The starting design is a 64-residue minibinder built from two helices, and it has no settled place on its target: the prediction cannot position it with any confidence. The target is a DUF1877 domain-containing protein from Actinomycetes, possibly a single domain of it. All structures here are computed, and each outcome reflects a prediction model's rating of the interface rather than a measurement.

Target sequence: MSSIITFFVAADDDSAAALAEGGPGEDLPSAGYGNFDVWTALAEWESLATDRSLMEIEEAGGAGVVSEGDDPVVLAFPASLTRALSTSDGPALELLAEQWIALRAEEDEDIDEELANDLLTDIAGLARTAVTAESALYVWVC

Starting binder sequence: SMSIKQRYRLKMLSERYPRLEAALQNTIDKVKSEGATKENLGKIGYLKQKMAETKEEYKKVYNS

Modelled complex:
Amino acid sequence: MSSIITFFVAADDDSAAALAEGGPGEDLPSAGYGNFDVWTALAEWESLATDRSLMEIEEAGGAGVVSEGDDPVVLAFPASLTRALSTSDGPALELLAEQWIALRAEEDEDIDEELANDLLTDIAGLARTAVTAESALYVWVC
Amino acid sequence: SMSIKQRYRLKMLSERYPRLEAALQNTIDKVKSEGATKENLGKIGYLKQKMAETKEEYKKVYNS
Repeated sequence: MSSIITFFVAADDDSAAALAEGGPGEDLPSAGYGNFDVWTALAEWESLATDRSLMEIEEAGGAGVVSEGDDPVVLAFPASLTRALSTSDGPALELLAEQWIALRAEEDEDIDEELANDLLTDIAGLARTAVTAESALYVWVC
Repeated sequence: SMSIKQRYRLKMLSERYPRLEAALQNTIDKVKSEGATKENLGKIGYLKQKMAETKEEYKKVYNS
């Protein structure tokens, strides 16, 4: 089963949740990707970008579910992750991608380096848009 | 009744555990075929730790 993963900017949790059934439209800043475990990735990215323990983040529940259903589901980026991404330059994003790839390799999951860099670059752009617009960053998983 | 957030967490943890189990088995197979190294023995330890953490987290969410 293939999943569609779309990162997008929305004004708040309620606005993001309202998009669960159909996904973000083309009038919202967004970027789409193929299937991967984005729920785990959000915790990993938060841990790496904010130097917090991954165990603490996962025990706190990981990414918040804002949708009423779980298929499709809408997850909220932690605000600390969105802020960290919004201020990251190219070298910082390359380091984050490298660290994430290494972390996933410990669990025998090979992530393509170009894909990881493209993904995080796109998400960082969305994070900058979210901060500028006083909005938040979300992901839709179908 | 279980909340949507709890159900999603349980779903993700239940999918993660078999992935870790497969990675552990693959690493064990490498030890058997290629011999033990510091790195592959360390990976076994890491994977066993993560499997235990995942199982414990599942129980906590289920019982909450």

Each step makes one mutation in the parent sequence, meaning the best binder so far, and the mutation is carried forward only if the variant outperforms that parent.

## Step 1: L20N

L20, in the binder's first helix, becomes a polar asparagine; with the parent unplaced, the leucine has no known target partner. The variant underperforms in silico. It also lacks a reliable pose, so contacts cannot explain the result, though asparagine's poor fit in helices may contribute.

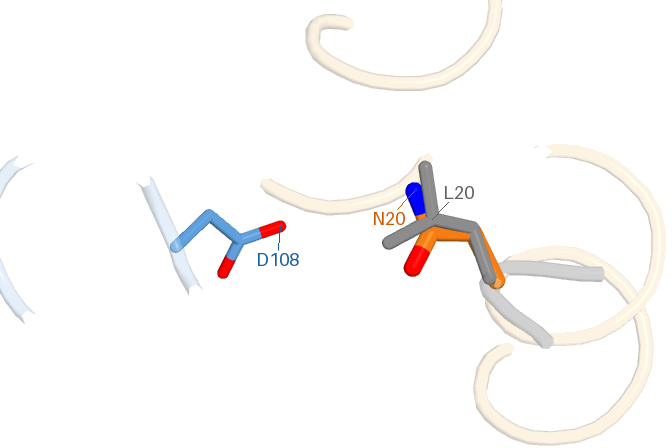
L20N near target D108, with the old binder laid onto the new pose, the old side chain in gray, the new one in orange and the target in blue. In every panel, a dashed line is a polar contact in that particular model; the description keeps to bonds found in a majority of the models.

## Step 2: R9L

This mutation trades a positive charge in the first helix, with no assignable contacts, for a hydrophobic leucine. In silico, the result underperforms the parent sequence. Its position remains uncertain. The target is rich in acidic residues, so losing an arginine could be unhelpful.

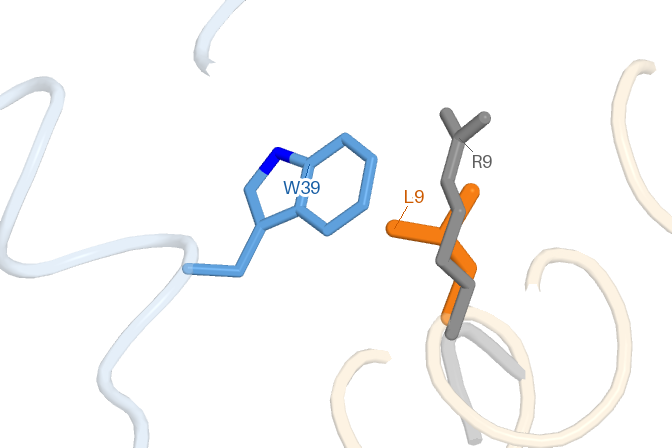
R9L and target W39, with the old binder superimposed on the new pose.

## Step 3: K11H

Binder K11, also in the first helix and without a defined partner, changes to the shorter, mostly neutral histidine. The mutant underperforms in silico and is still not placed reliably. Lost charge or a less stable helix might be responsible.

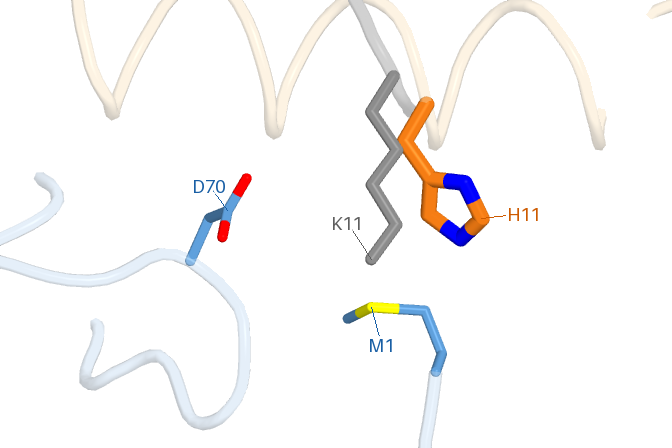
K11H shown with target M1 and D70.

## Step 4: A23L

Further along the first helix, leucine adds bulk in place of A23, whose target neighbors are unknown at this stage. This variant underperforms the parent in silico. No dependable interface emerges to explain why.

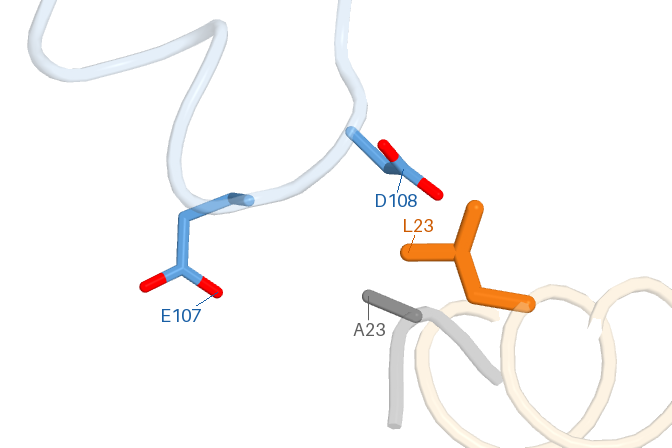
A23L alongside target E107 and D108.

## Step 5: N26K

Lysine adds a positive charge at binder N26, a first-helix residue with no established contacts. The outcome is a design that underperforms in silico. Its placement is unresolved, leaving the cause open, but extra positive charge alone is evidently not enough for this acidic target.

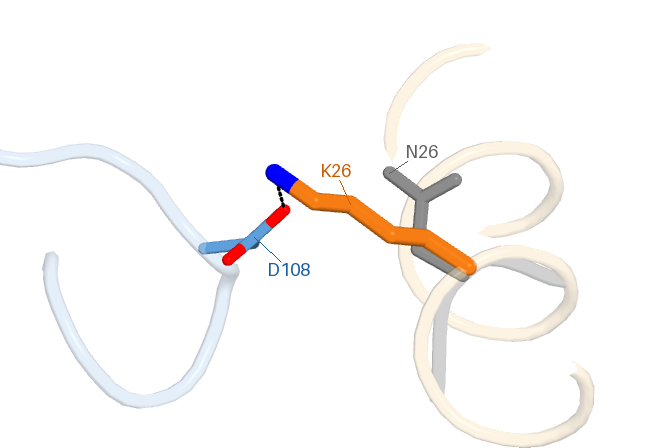
N26K with target D108.

## Step 6: I4W

Near the start of the binder's first helix, I4 has no contacts that can be trusted, and it becomes a much larger tryptophan. The tryptophan version underperforms in silico. The ring may be hard to accommodate, although without a credible pose that is a guess.

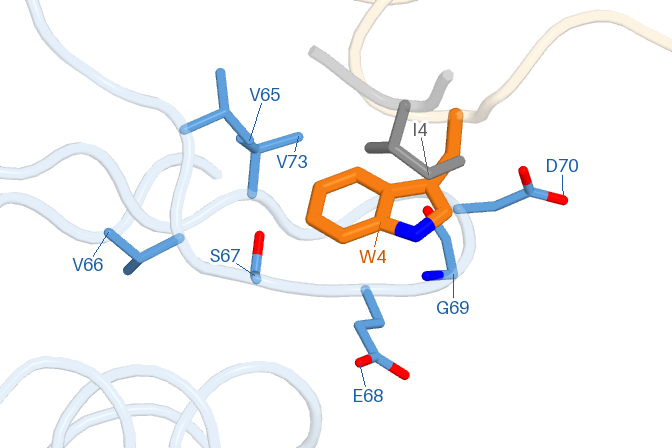
I4W with the target stretch from V65 to D70, plus V73.

## Step 7: L47R

In the binder's second helix, arginine replaces L47, another residue with no identifiable target partner. Compared with the parent sequence, it underperforms in silico. There is again no trustworthy interface to read. If the leucine helps hold the two helices together, a charge there could disturb the fold.

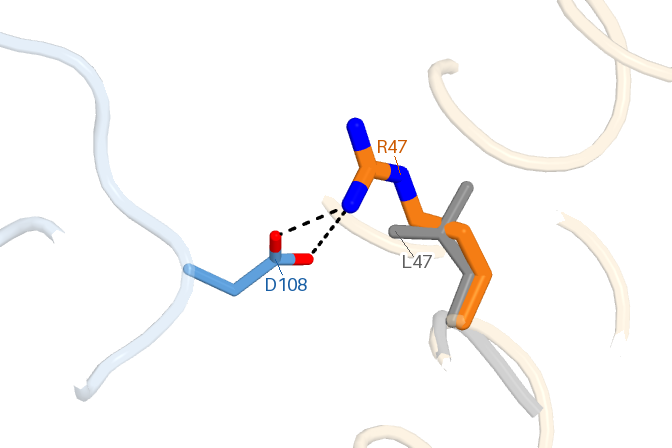
L47R and target D108, with the old binder overlaid on the new pose.

## Step 8: Y46L

The parent is still the starting design, so the contacts of its second-helix Y46 are undefined. Changing it to leucine gives a variant that outperforms in silico and becomes the parent sequence. The binder now takes a definite position, with L46 resting against target E106. A plausible reading is that the rigid aromatic ring fits poorly beside this target helix, while a slimmer side chain lets the surfaces meet.

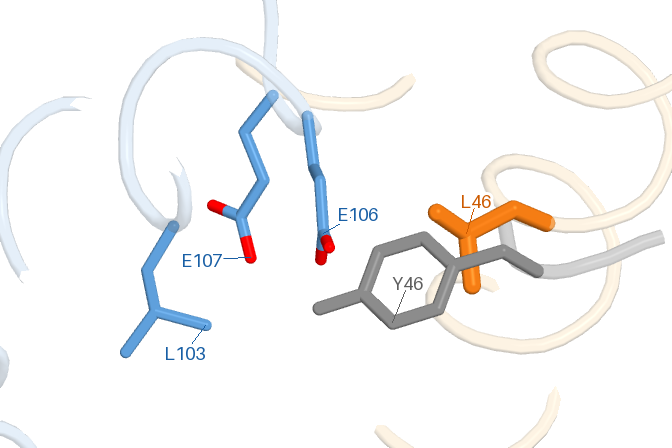
Y46L with target L103, E106 and E107.

## Step 9: M12V

Binder M12, in the first helix, lies against target W39 and is changed to valine. The variant underperforms by a wide margin in silico, and the binder can no longer be placed with confidence. Methionine is long and flexible enough to spread over a tryptophan ring. Short, branched valine probably cannot reach as well, and it is less comfortable in a helix.

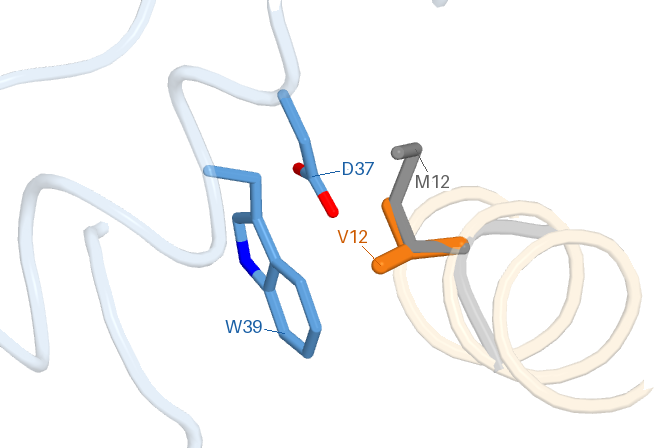
M12V with target D37 and W39, the variant laid onto the earlier design's pose.

## Step 10: L46R

Binder L46, which rests against target E106, now becomes arginine. This outperforms the parent in silico and is carried forward. R46 forms a salt bridge with E106, while binder K43 gains packing against E106 and a hydrogen bond to the backbone of target A105. In exchange, binder K50 loses its salt bridge to E106 and its packing against target E107, and binder R16 comes near the like-charged target R104. The order of arginine over leucine over tyrosine suggests that this site prefers a flexible side chain, especially one that can pair with the glutamate.

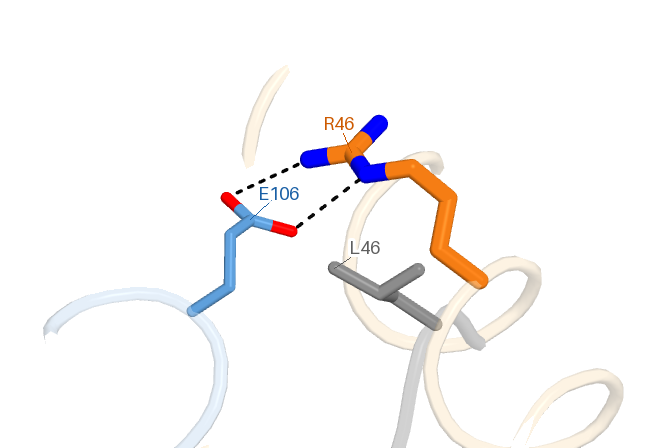
L46R beside target E106.

## Step 11: K43E

In the second helix, binder K43 has a salt bridge to target D108 as well as its contacts with A105 and E106. Glutamate reverses its charge. In silico the mutant underperforms heavily, and its position on the target becomes uncertain. The likely cause is repulsion, since a carboxylate would now face the target's acidic run of E106, E107 and D108.

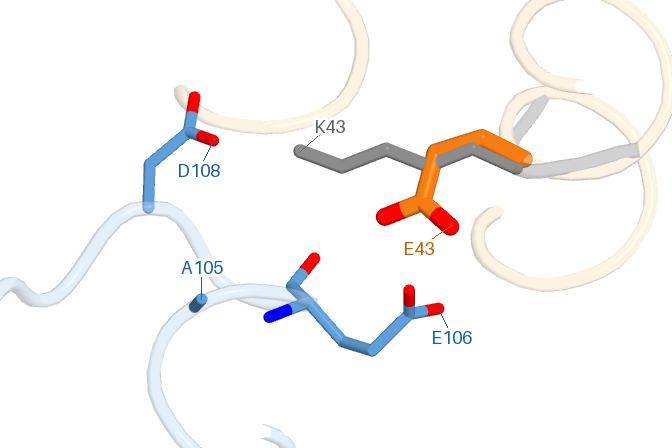
K43E with target A105, E106 and D108, the variant superimposed on the earlier design's pose.

## Step 12: K5R

Binder K5, early in the first helix, leans on V65 in a target strand, and arginine preserves its charge. The two sequences perform about equally in silico, so the parent keeps K5. R5 hydrogen-bonds to the backbone of target G62 instead of touching V65, apparently exchanging one modest contact for another.

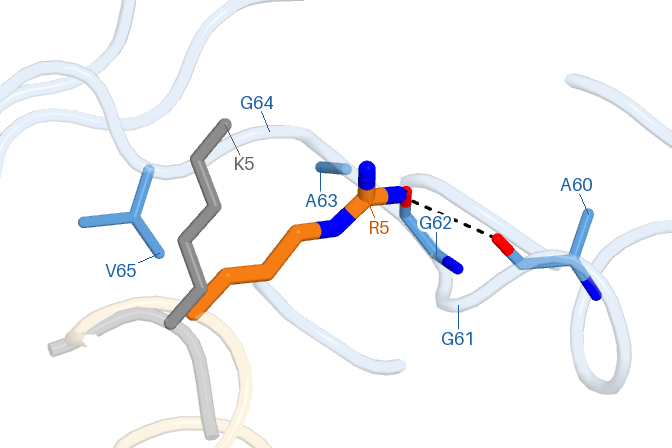
K5R with target residues A60 through V65.

## Step 13: I4A

In the current parent, binder I4 nestles against target V65 and the loop residues E68, G69 and D70. Trimming it to alanine makes little difference in silico, and I4 stays. A4 touches only G69, while binder R7 picks up a contact with D70. Either that compensates, or the isoleucine's contacts contribute less than their spread suggests.

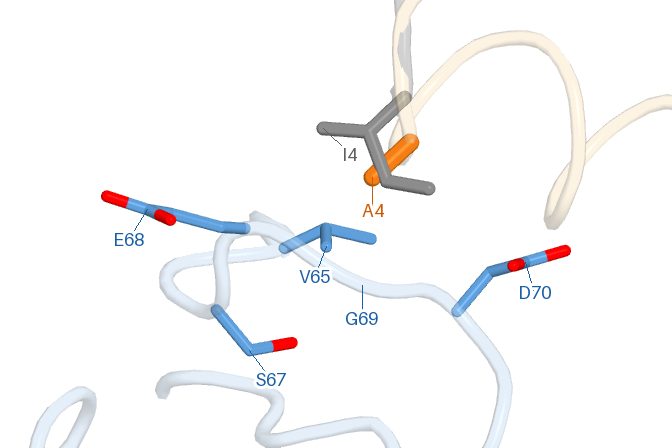
I4A with target V65 and S67 through D70.

## Step 14: E57L

Late in the binder's second helix, E57 only grazes target E58, and it is replaced by leucine. The variant strongly outperforms in silico and becomes the parent sequence. L57 packs against target E58 and E59. The mutation probably helps by removing a negative charge from an acidic neighborhood and offering a nonpolar surface to the carbon stems of those glutamates.

Contacts shift elsewhere too. Binder L13 now meets target W39, and binder E53 meets target M55. Binder R16 gains a hydrogen bond to target T40, leaving behind both the like-charged R104 and a salt bridge to E107. Binder K43 loses its hydrogen bond to target A105. Some of the gain may come from this reseating.

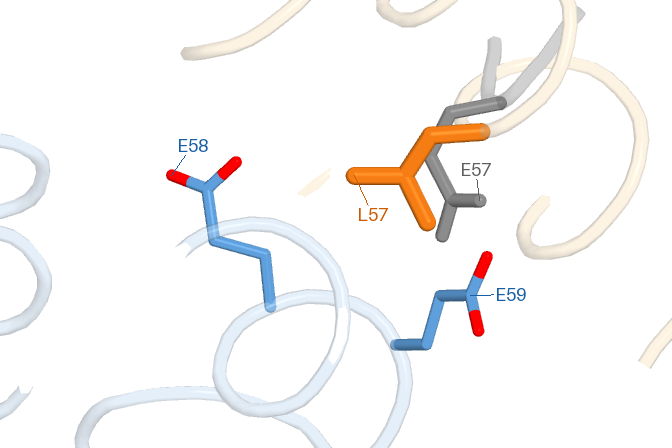
E57L beside target E58 and E59.

## Step 15: L13F

First-helix L13, which contacts target W39, is enlarged to phenylalanine. Performance in silico is essentially unchanged, and the leucine is retained. F13 merely brushes target E58 rather than packing against W39, while binder L57 gains a contact with target M55. These small changes may cancel out.

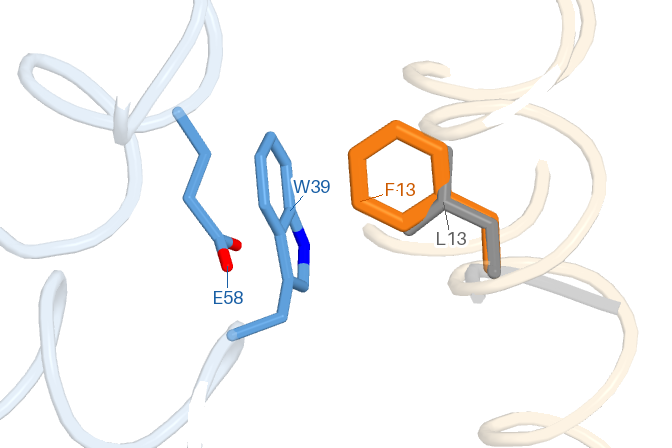
L13F with target W39 and E58.

## Step 16: K50R

Binder K50, in the second helix, forms a salt bridge with target E107 and is changed to arginine. The variant runs level with the parent in silico and is not adopted. R50 pairs with target E58 instead, and binder R19 comes close to the like-charged target R104. With acidic partners on either side, this position seems able to use either basic residue.

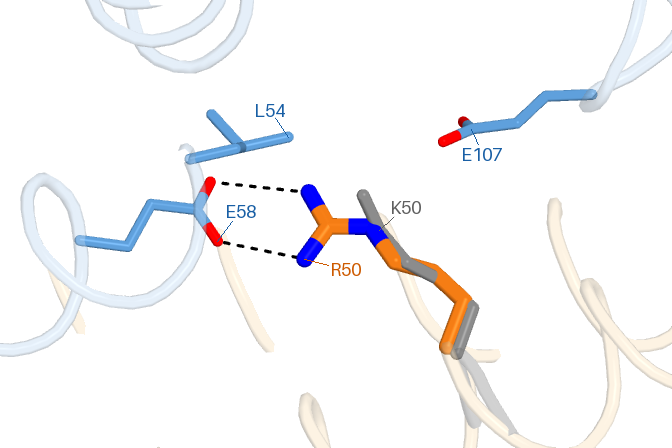
K50R with target L54, E58 and E107.

## Step 17: E53S

Serine shortens binder E53, a second-helix residue lying against target M55. It neither outperforms nor underperforms appreciably in silico, so E53 remains. S53 hardly reaches M55, and binder R19 gains packing against target D37. The M55 contact may be minor, or its loss may be balanced by removing a negative charge.

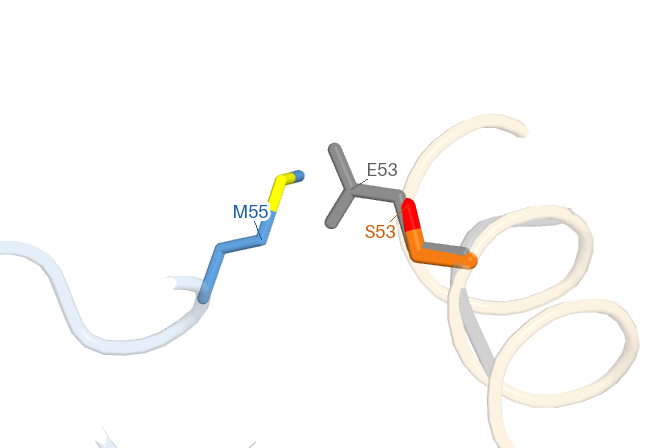
E53S next to target M55.

## Step 18: L57M

Binder L57, packed against target E58 and E59, becomes methionine. In silico the variant roughly matches the parent sequence, which keeps its leucine. M57 touches the same glutamates, supporting the idea that an uncharged, nonpolar side chain matters more here than its exact shape.

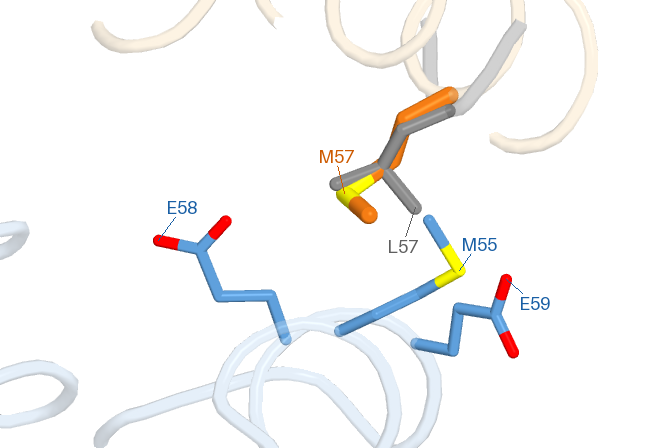
L57M with target M55, E58 and E59.

## The resulting design

The best design overall is the variant from step 14. It carries Y46R, reached by way of leucine, and E57L. It far outperforms the start in silico and has a confidently predicted interface.

Final binder sequence: SMSIKQRYRLKMLSERYPRLEAALQNTIDKVKSEGATKENLGKIGRLKQKMAETKELYKKVYNS

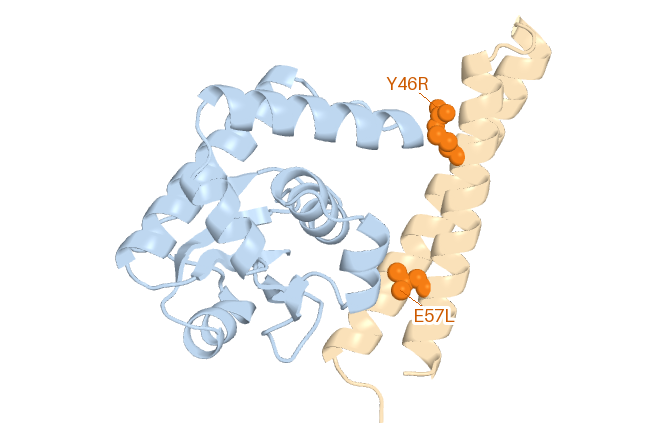
The whole final complex, with the target in pale blue, the binder in pale orange and the side chains that differ from the start as orange spheres.

## What this target wants from a binder

The predictions favor positive side chains facing the target's acidic E106 to D108 stretch. Binder K43, R46 and K50 form salt bridges with target D108, E106 and E107, respectively. Arginine is the best of the residues tried at position 46, while lysine and arginine serve equally at 50. From the first helix, binder L20 and A23 pack against the same stretch, and N26 hydrogen-bonds to target D108.

They also favor hydrophobic cover for target W39, supplied by binder Y8, M12, L13 and the stem of R9, with a long, flexible side chain apparently important at 12. Y8 also reaches target V65, D70, V73 and L75. Binder arginines border this patch: R9 bonds to the backbone of target E58, R16 to T40 and E58, and R19 to D37. At binder position 57, opposite target E58 and E59, the preference is for a nonpolar residue such as leucine or methionine. Binder positions 4, 5, 13 and 53 have some latitude, accepting alanine, arginine, phenylalanine and serine, respectively.

The predictions argue most strongly against glutamate at binder positions 43 and 57 and valine at 12, and they also disfavor tyrosine at 46. I4W, R9L, K11H, L20N, A23L, N26K and L47R are unpromising as well, though they are tested only in a binder with no settled pose and so say less about the final interface.